# Fitting a nanobody to a DUF4325 domain-containing protein

The site on this DUF4325 domain-containing protein from Bacteroidota mixes hydrophobic helical surface with many acidic side chains and several basic ones. The problem for a binder is to cover the greasy parts without stripping water from charges it cannot pair.

Target sequence: MDKIIVKVKDFTEYPDARYIEHDSSSGEEFYYNYVKPNFERAINENKQLVVDLDDTAGYASSFLDEAFGNLVYDFSFDIIKLRLQIISNQEPDWIKLILDDIIYIWKEKKEKGLPRKEI

Starting nanobody: QVQLVESGGGLVQAGGSLRLSCAASGSTFSDYDMGWYRQAPGKQRDFLAVIITSGSTAYADSVKGRFTISRDNAKNTAYLQMNSLKVEDTAVYYCAADRLGSPGGEYWGQGTQVTVSS

This is the structural model for those sequences.
């Protein structure tokens, strides 16, 4: 299956903020400007989206949470599992955080009928 | 609500060690991922380390092998053990608490100064 590759380092070397209002290099901006549109393209073109985490100054969990958890509100869980791939050779634990924790926590949140953002 | 208070900062010679503590009060500490950051004057805040609720850890490349994050849920405290300190480690060090899936749950401490002399 062909791939669309997005590298976090091309967006920021310092992925440490959750929201745009905290820092322009935020997980929120990365989701809406990079992850979401490329995931839509991957679905439409029958490809996988690959997000490469290597070669940054590390990650705040809040950046990763916002950048990837939002997928659950915009796409079906099964399509996310099928079409999202994470590369993190320097720190494999980021892959587990995203795929084993974040998307499942957001799935449970959505199933409870909770809004994407707390009001 | 979570309140975080950092301690353990101070003046240390290059090559030395410090252990920072981040004491939490308020909400259930075990539900939060804990992170350490630093900021030198006029610079961006740097991510250093995170320990998630399962106990798994991750580090910035600049501190791998020198810094170790840990947590003690019984004491509601996270720690940063800093070894082999360099002058460029001089900064204000902050701890942060974040709960996955709960975007409004990010909390920060006031910071503690670490100064590394040559």
């Amino acid at each position: 299956m062909d791939k669309i590759i997005v590298k976090v380092k091309d967006f920021t070397e310092y992925p440490d903020a959750r929201y745009i209002e905290h820092d322009s290099s935020s997980g929120e901006e990365f989701y809406y400007n990079y992850v979401k549109p490329n995931f839509e393209r991957a679905i439409n073109e029958n490809k996988q989206l690959v997000v490469d985490l290597d070669d940054t100054a590390g990650y705040a969990s809040s950046f990763l949470d916002e950048a990837f958890g939002n997928l659950v509100y915009d796409f079906s869980f099964d399509i996310i599992k099928l079409r999202l791939q994470i590369i993190s050779n320097q720190e494999p634990d980021w892959i587990k955080l995203i795929l084993d924790d974040i998307i499942y926590i957001w799935k449970e949140k959505k199933e409870k009928g909770l809004p994407r953002k707390e009001i | 609500q979570v309140q975080l208070v950092e301690s353990g900062g101070g003046l240390v010679q290059a090559g030395g060690s410090l252990r920072l503590s981040c004491a939490a009060s308020g909400s259930t500490f075990s539900d939060y991922d804990m992170g350490w950051y630093r900021q030198a004057p006029g610079k961006q805040r740097d991510f250093l380390a995170v320990i998630i609720t399962s106990g798994s850890t991750a580090y910035a490349d600049s501190v791998k092998g020198r810094f170790t994050i840990s947590r003690d849920n019984a004491k509601n405290t996270a720690y940063l053990q800093m070894n082999s300190l360099k002058v460029e480690d001089t900064a204000v060090y902050y701890c942060a608490a974040d709960r996955l899936g709960s975007p409004g749950g990010e909390y920060w401490g006031q910071g503690t100064q670490v100064t590394v002399s040559s």

Every structure and binding effect here is computed rather than measured. Numbering runs sequentially along each chain, not by an antibody scheme. Each round makes its swaps in the best design so far and is judged against it.

## Round 1: threonine in place of Ser56, alanine in place of Gly101

With these swaps, the binder is predicted to be on par with the start. The starting nanobody has no reliable pose for comparison. In the variant, CDR2's Thr56 rests against target Asp93, while CDR3's Ala101 touches target Ile105 and Trp106 and hydrogen-bonds through its backbone to target Asp65 and Lys109. These contacts bring no clear gain, and neither swap is kept.

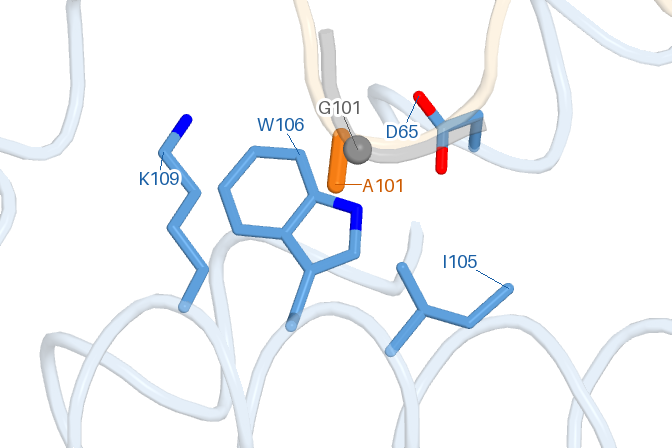
Alanine in place of Gly101 near target Asp65, Ile105, Trp106 and Lys109, with the old residue gray, the new orange and the target blue. Each close-up shows one of several predicted models, with close polar atoms joined by dashes; the text goes by what most predictions agree on, which may be fewer bonds.

## Round 2: glycine in place of Ala58

The predicted effect of this CDR2 swap on binding is negative. Glycine removes a methyl group and loosens the backbone, but neither version docks convincingly, so contacts cannot explain the drop.

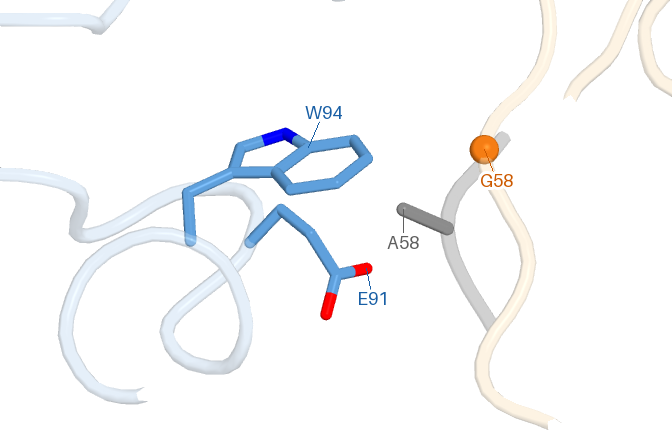
Glycine in place of Ala58, with target Glu91 and Trp94.

## Round 3: valine in place of Leu100

This CDR3 variant is modelled as a weaker binder than the start. Valine is shorter and branches closer to the backbone. Lost reach might matter, though there is no trustworthy pose to check.

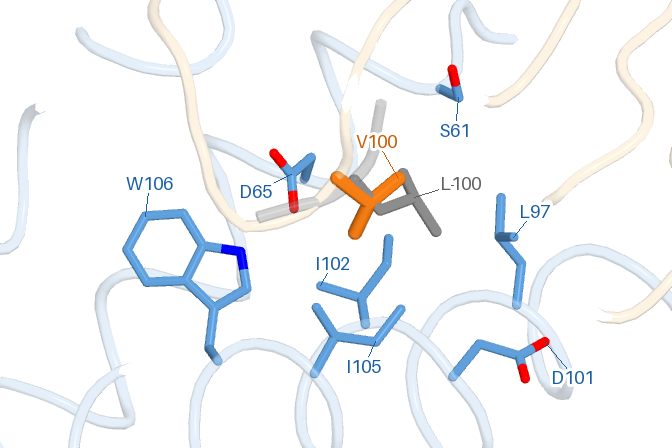
Valine in place of Leu100, with target residues including Asp65, Ile102 and Ile105.

## Round 4: aspartate in place of both Leu100 and Gly101

As a result of these swaps, predicted affinity is lost. Adjacent carboxylates in CDR3 may suit an acid-rich site poorly, but the placement remains uncertain. The start is still the best design so far.

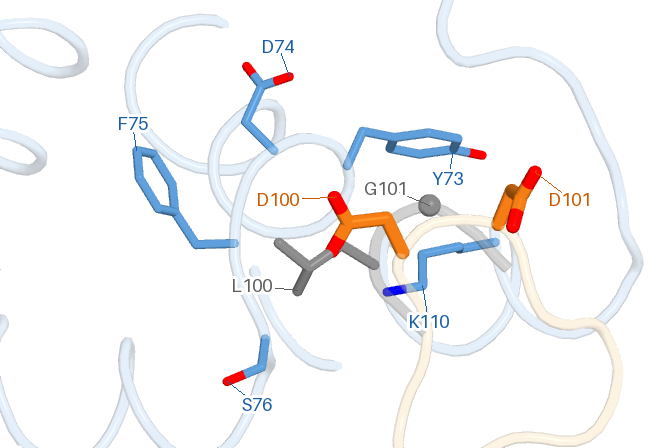
Aspartate in place of Leu100 and Gly101, with the old binder laid onto the new pose near target Tyr73, Asp74, Phe75, Ser76 and Lys110.

## Round 5: serine in place of Asp33, threonine in place of Ser56

This pair appears to improve predicted binding greatly. A defined pose emerges, with hydrogen bonds from CDR1's Ser33 to target Ser61 and from CDR2's Thr56 to target Asp101. Thr56 was part of the neutral pair in round 1, which hints that shedding the charge at position 33 matters, but neither swap is isolated. Both carry forward.

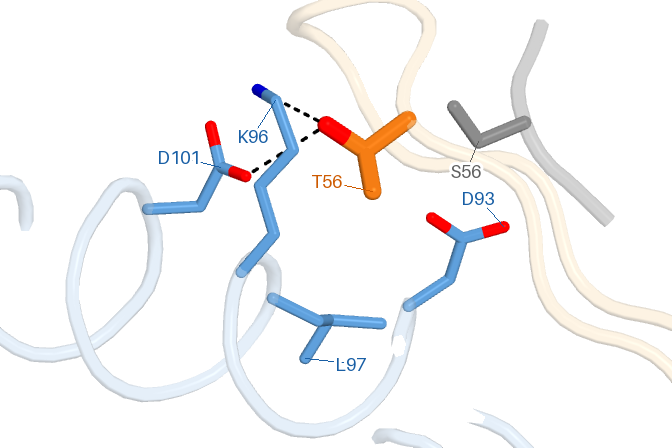
Threonine in place of Ser56, with target Asp93, Lys96, Leu97 and Asp101.

## Round 6: proline in place of Thr53

With this proline, the nanobody is expected to bind better than the best design so far. Neither residue at this CDR2 position keeps steady contact with the target, so contacts do not explain the gain. Proline may stiffen the loop in a useful shape. It is kept.

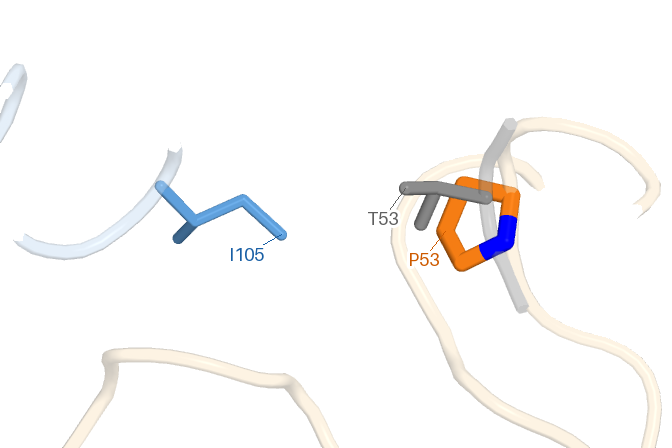
Proline in place of Thr53, with target Ile105.

## Round 7: tryptophan in place of Asp98

The computed effect of this swap is strongly negative. Asp98, in CDR3, forms a salt bridge with target Arg18 and sits against target Ser62. Tryptophan removes the charge and adds a bulky ring, and the model no longer settles on a pose. Asp98 stays.

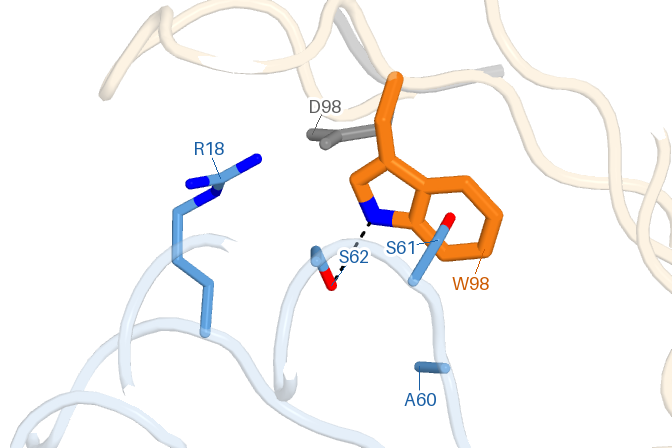
Tryptophan in place of Asp98, with target Arg18, Ala60, Ser61 and Ser62.

## Round 8: alanine in place of Gly101

This variant is predicted to be a stronger binder. The backbone hydrogen bonds to target Asp65 and Lys109 survive, and the added methyl meets target Ile105 and Trp106, plausibly burying more hydrophobic surface. Binder Leu100 trades target Ser61 for Ile102, and binder Asp98 no longer sits near the like charge of target Asp65. Alanine is kept, and the contrast with round 1 suggests its value depends on the surrounding sequence.

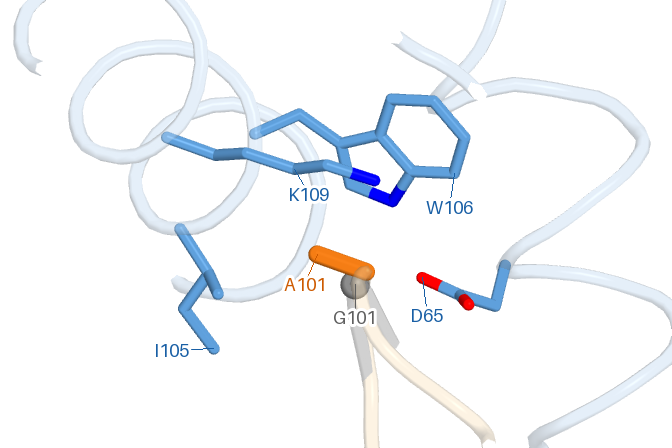
Alanine in place of Gly101, with target Asp65, Ile105, Trp106 and Lys109.

## Round 9: methionine in place of Tyr59, glutamine in place of Glu106

With these swaps, much predicted affinity is lost. Binder Tyr59, in CDR2, makes a backbone hydrogen bond to target Glu91, which methionine only grazes. Gln106 sits more snugly on target Ser62 and CDR3 gains other contacts, but binder Thr56 loses target Leu97 and Asp101. Disturbing CDR2 may be the larger cost. Both swaps are dropped.

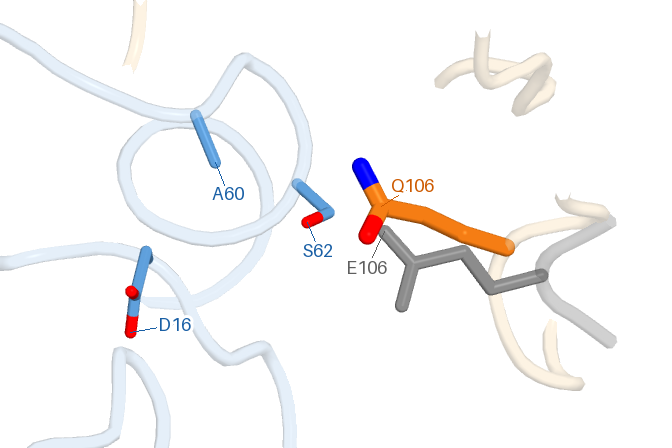
Glutamine in place of Glu106, with target Asp16, Ala60 and Ser62.

## Round 10: aspartate in place of Ser33, valine in place of Leu100

This pair appears to impair modelled binding severely. Ser33 had hydrogen-bonded to target Ser61, and Leu100 had lain against target Asp65, Ile102 and Ile105. The variant has no dependable pose. Both incoming residues appeared in poorer designs earlier, so either could be responsible.

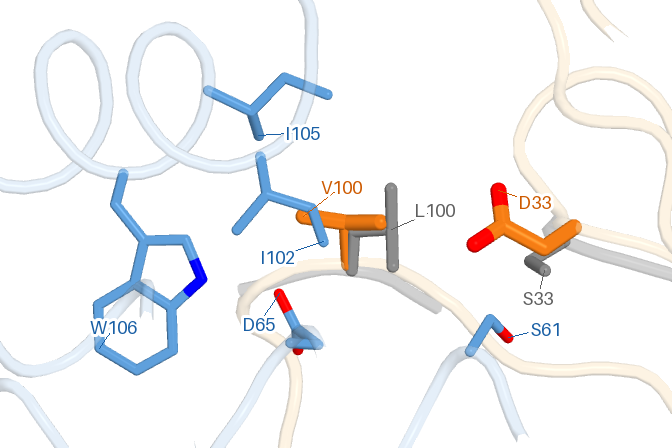
Aspartate in place of Ser33 and valine in place of Leu100, with target Ser61, Asp65, Ile102, Ile105 and Trp106.

## Round 11: leucine in place of Ser33

With leucine here, the nanobody is predicted to be a far poorer binder. Its side chain cannot replace serine's hydrogen bond and merely brushes target Ser61 and Leu97. Binder Ser54 and Thr56 also lose their hydrogen bonds to target Asp101, suggesting that bulk in CDR1 displaces neighbouring CDR2.

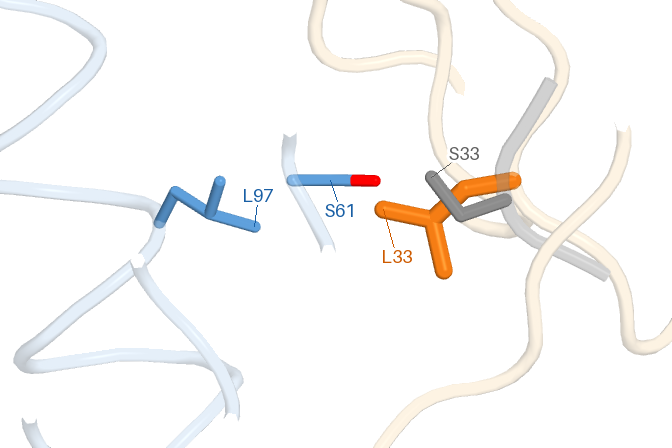
Leucine in place of Ser33, with target Ser61 and Leu97.

## Round 12: arginine in place of Thr56, aspartate in place of Gly104

The predicted effect of this pair is positive. Arg56 keeps contact with target Leu97 and replaces threonine's hydrogen bond to target Asp101 with a salt bridge. It also lies along target Lys96 despite their like charges. Position 104, in CDR3, has no lasting contact before or after. The salt bridge is the more visible explanation, but the swaps are not separated. Both carry forward.

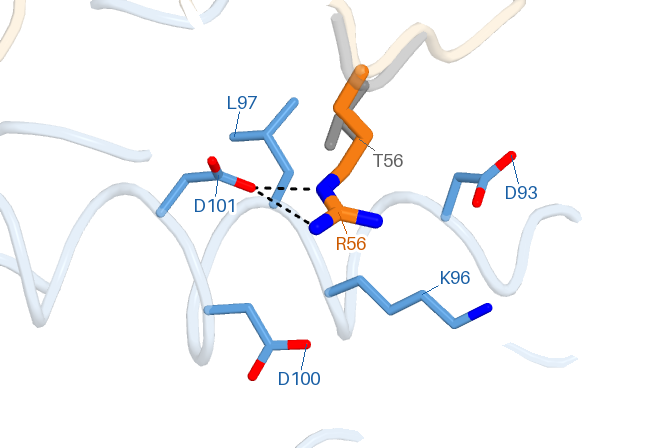
Arginine in place of Thr56, with target Asp93, Lys96, Leu97, Asp100 and Asp101.

## Round 13: arginine in place of Ile52, threonine in place of Ala58

This CDR2 variant is computed to be a much weaker binder. Ile52 had covered target Leu97 and Asp101, and Ala58 had fitted against target Glu91 and Trp94. No convincing pose remains, perhaps because larger, more polar side chains do not fit one or both spots.

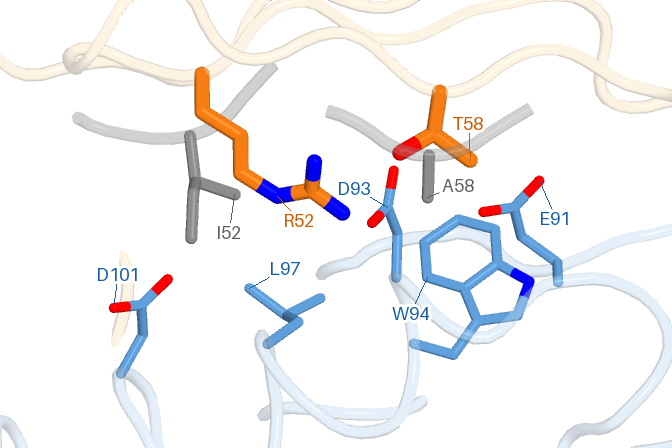
Arginine in place of Ile52 and threonine in place of Ala58, with target Glu91, Asp93, Trp94, Leu97 and Asp101.

## Round 14: leucine in place of Ala58

As a result of this swap, predicted affinity falls sharply. Leucine keeps target Trp94 and reaches target Asp93 and Leu97, but leaves Glu91. Binder Ser54, Tyr59 and Ser102 lose their hydrogen bonds to target Asp101, Glu91 and Glu118, respectively. Despite new contacts elsewhere, the bigger side chain seems to wedge the interface out of register.

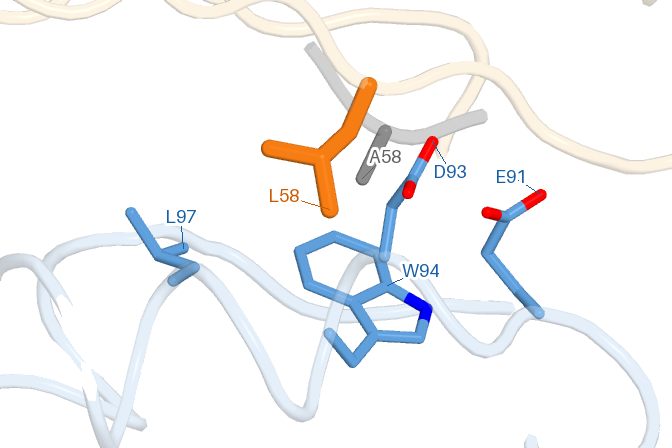
Leucine in place of Ala58, with target Glu91, Asp93, Trp94 and Leu97.

## Round 15: aspartate in place of Arg56, histidine in place of Leu100

These swaps appear to impair computed binding badly, leaving no reliable pose. In the old arrangement, aspartate would face target Asp101 with repulsion where there was a salt bridge, and histidine would press a polar ring against target Ile102 and Ile105. Either could account for the loss.

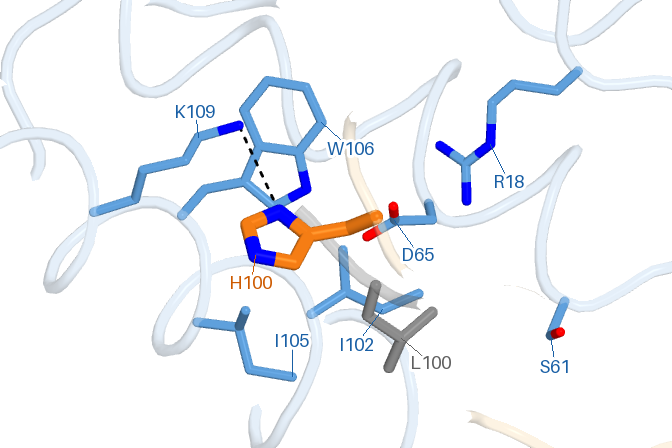
Histidine in place of Leu100, with target residues including Asp65, Ile102 and Ile105.

## Round 16: histidine in place of Ser33, isoleucine in place of Thr57

With this pair, the nanobody is expected to bind far more poorly. Ser33 by now only skims target Ser61, and histidine makes fuller contact. In CDR2, isoleucine keeps threonine's faint contact with target Asp93 but not Glu91. Binder Ser102 loses its hydrogen bond to target Glu118. These modest changes do not fully explain so large a drop.

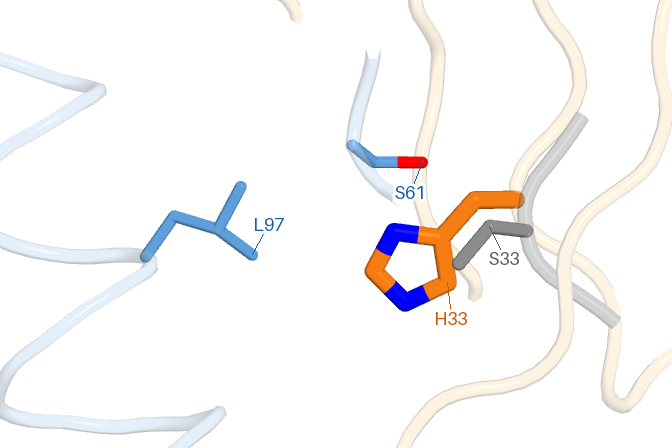
Histidine in place of Ser33, with target Ser61 and Leu97.

## Round 17: glycine in place of Asp98

The modelled effect of this swap is strongly negative. Glycine gives up the salt bridge to target Arg18 and the contact with target Ser62. Binder Pro103 also leaves Arg18, and new hydrogen bonds elsewhere do not compensate. Since both tiny glycine and bulky tryptophan fare badly, the carboxylate is probably what counts.

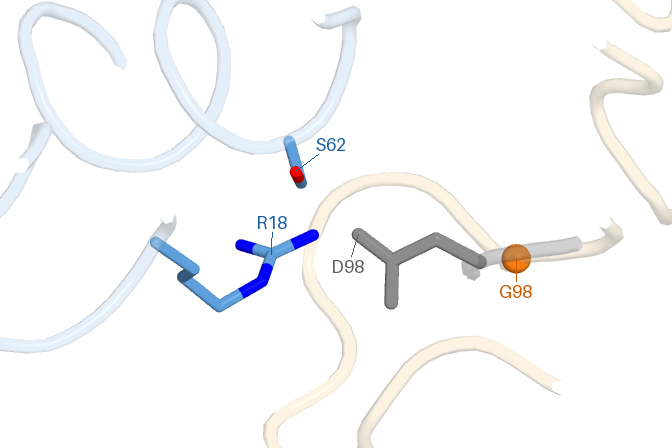
Glycine in place of Asp98, with target Arg18 and Ser62.

## Round 18: leucine in place of Ser33, glutamine in place of Glu106

This variant is predicted to be a far weaker binder. Leu33 and Gln106 make only glancing contact with target Ser61 and Ser62, much like their predecessors, but binder Ser54 and Ser102 lose their hydrogen bonds to target Asp101 and Glu118. Leucine alone caused a large drop in round 11, so glutamine need not be at fault.

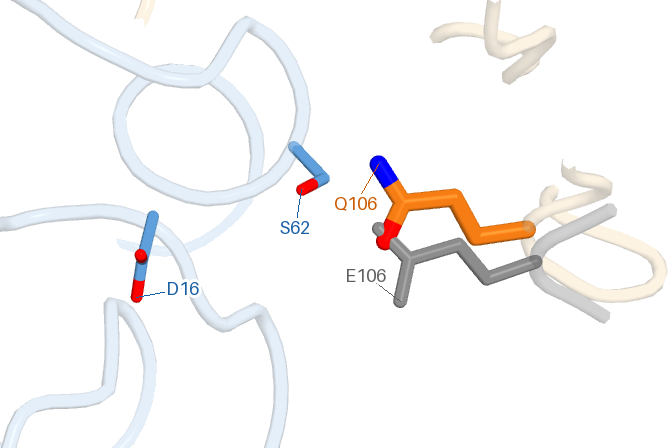
Glutamine in place of Glu106, with target Asp16 and Ser62.

## What this target wants from a binder

The best design overall comes from round 12. It carries Ser33, Pro53, Arg56, Ala101 and Asp104, has a confidently modelled interface, and is predicted to bind far better than the start.

Final nanobody: QVQLVESGGGLVQAGGSLRLSCAASGSTFSDYSMGWYRQAPGKQRDFLAVIIPSGRTAYADSVKGRFTISRDNAKNTAYLQMNSLKVEDTAVYYCAADRLASPDGEYWGQGTQVTVSS

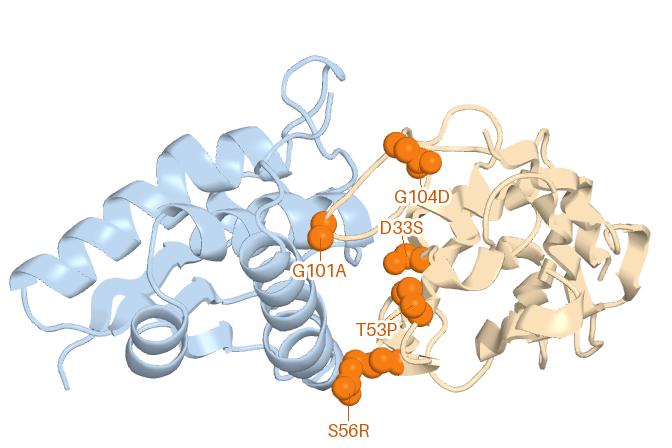
The final complex, with the target pale blue, the binder pale orange and side chains that differ from the start as orange spheres.

The predictions favor hydrophobic contact bordered by matched charges. In CDR2, that means Ile52 against target Leu97, Val50 and a compact Ala58 against target Trp94, and Ser54 and a positive Arg56 pairing with target Asp101. Proline is preferred at binder position 53, possibly for loop shape. From the framework, Phe47 helps cover target Trp94, while Lys64 joins the binder's Tyr59 backbone in holding target Glu91.

In CDR3, they favor an acidic Asp98 opposite target Arg18, an aliphatic Leu100 reaching target Ile102 and Ile105, and Ala101, with its methyl on target Ile105 and Trp106 and its backbone bonded to target Asp65 and Lys109. In CDR1, small, neutral serine is preferred at position 33.

The predictions argue against bulk at binder positions 33 and 58, removing the acid at 98, and shortening Leu100. Less certainly, since the evidence comes from paired swaps, they disfavor acids at 33 or 56 and polar residues at 52 or 100. Be wary of larger side chains that gain a local contact at the expense of hydrogen bonds elsewhere, especially those to target Asp101 and Glu118.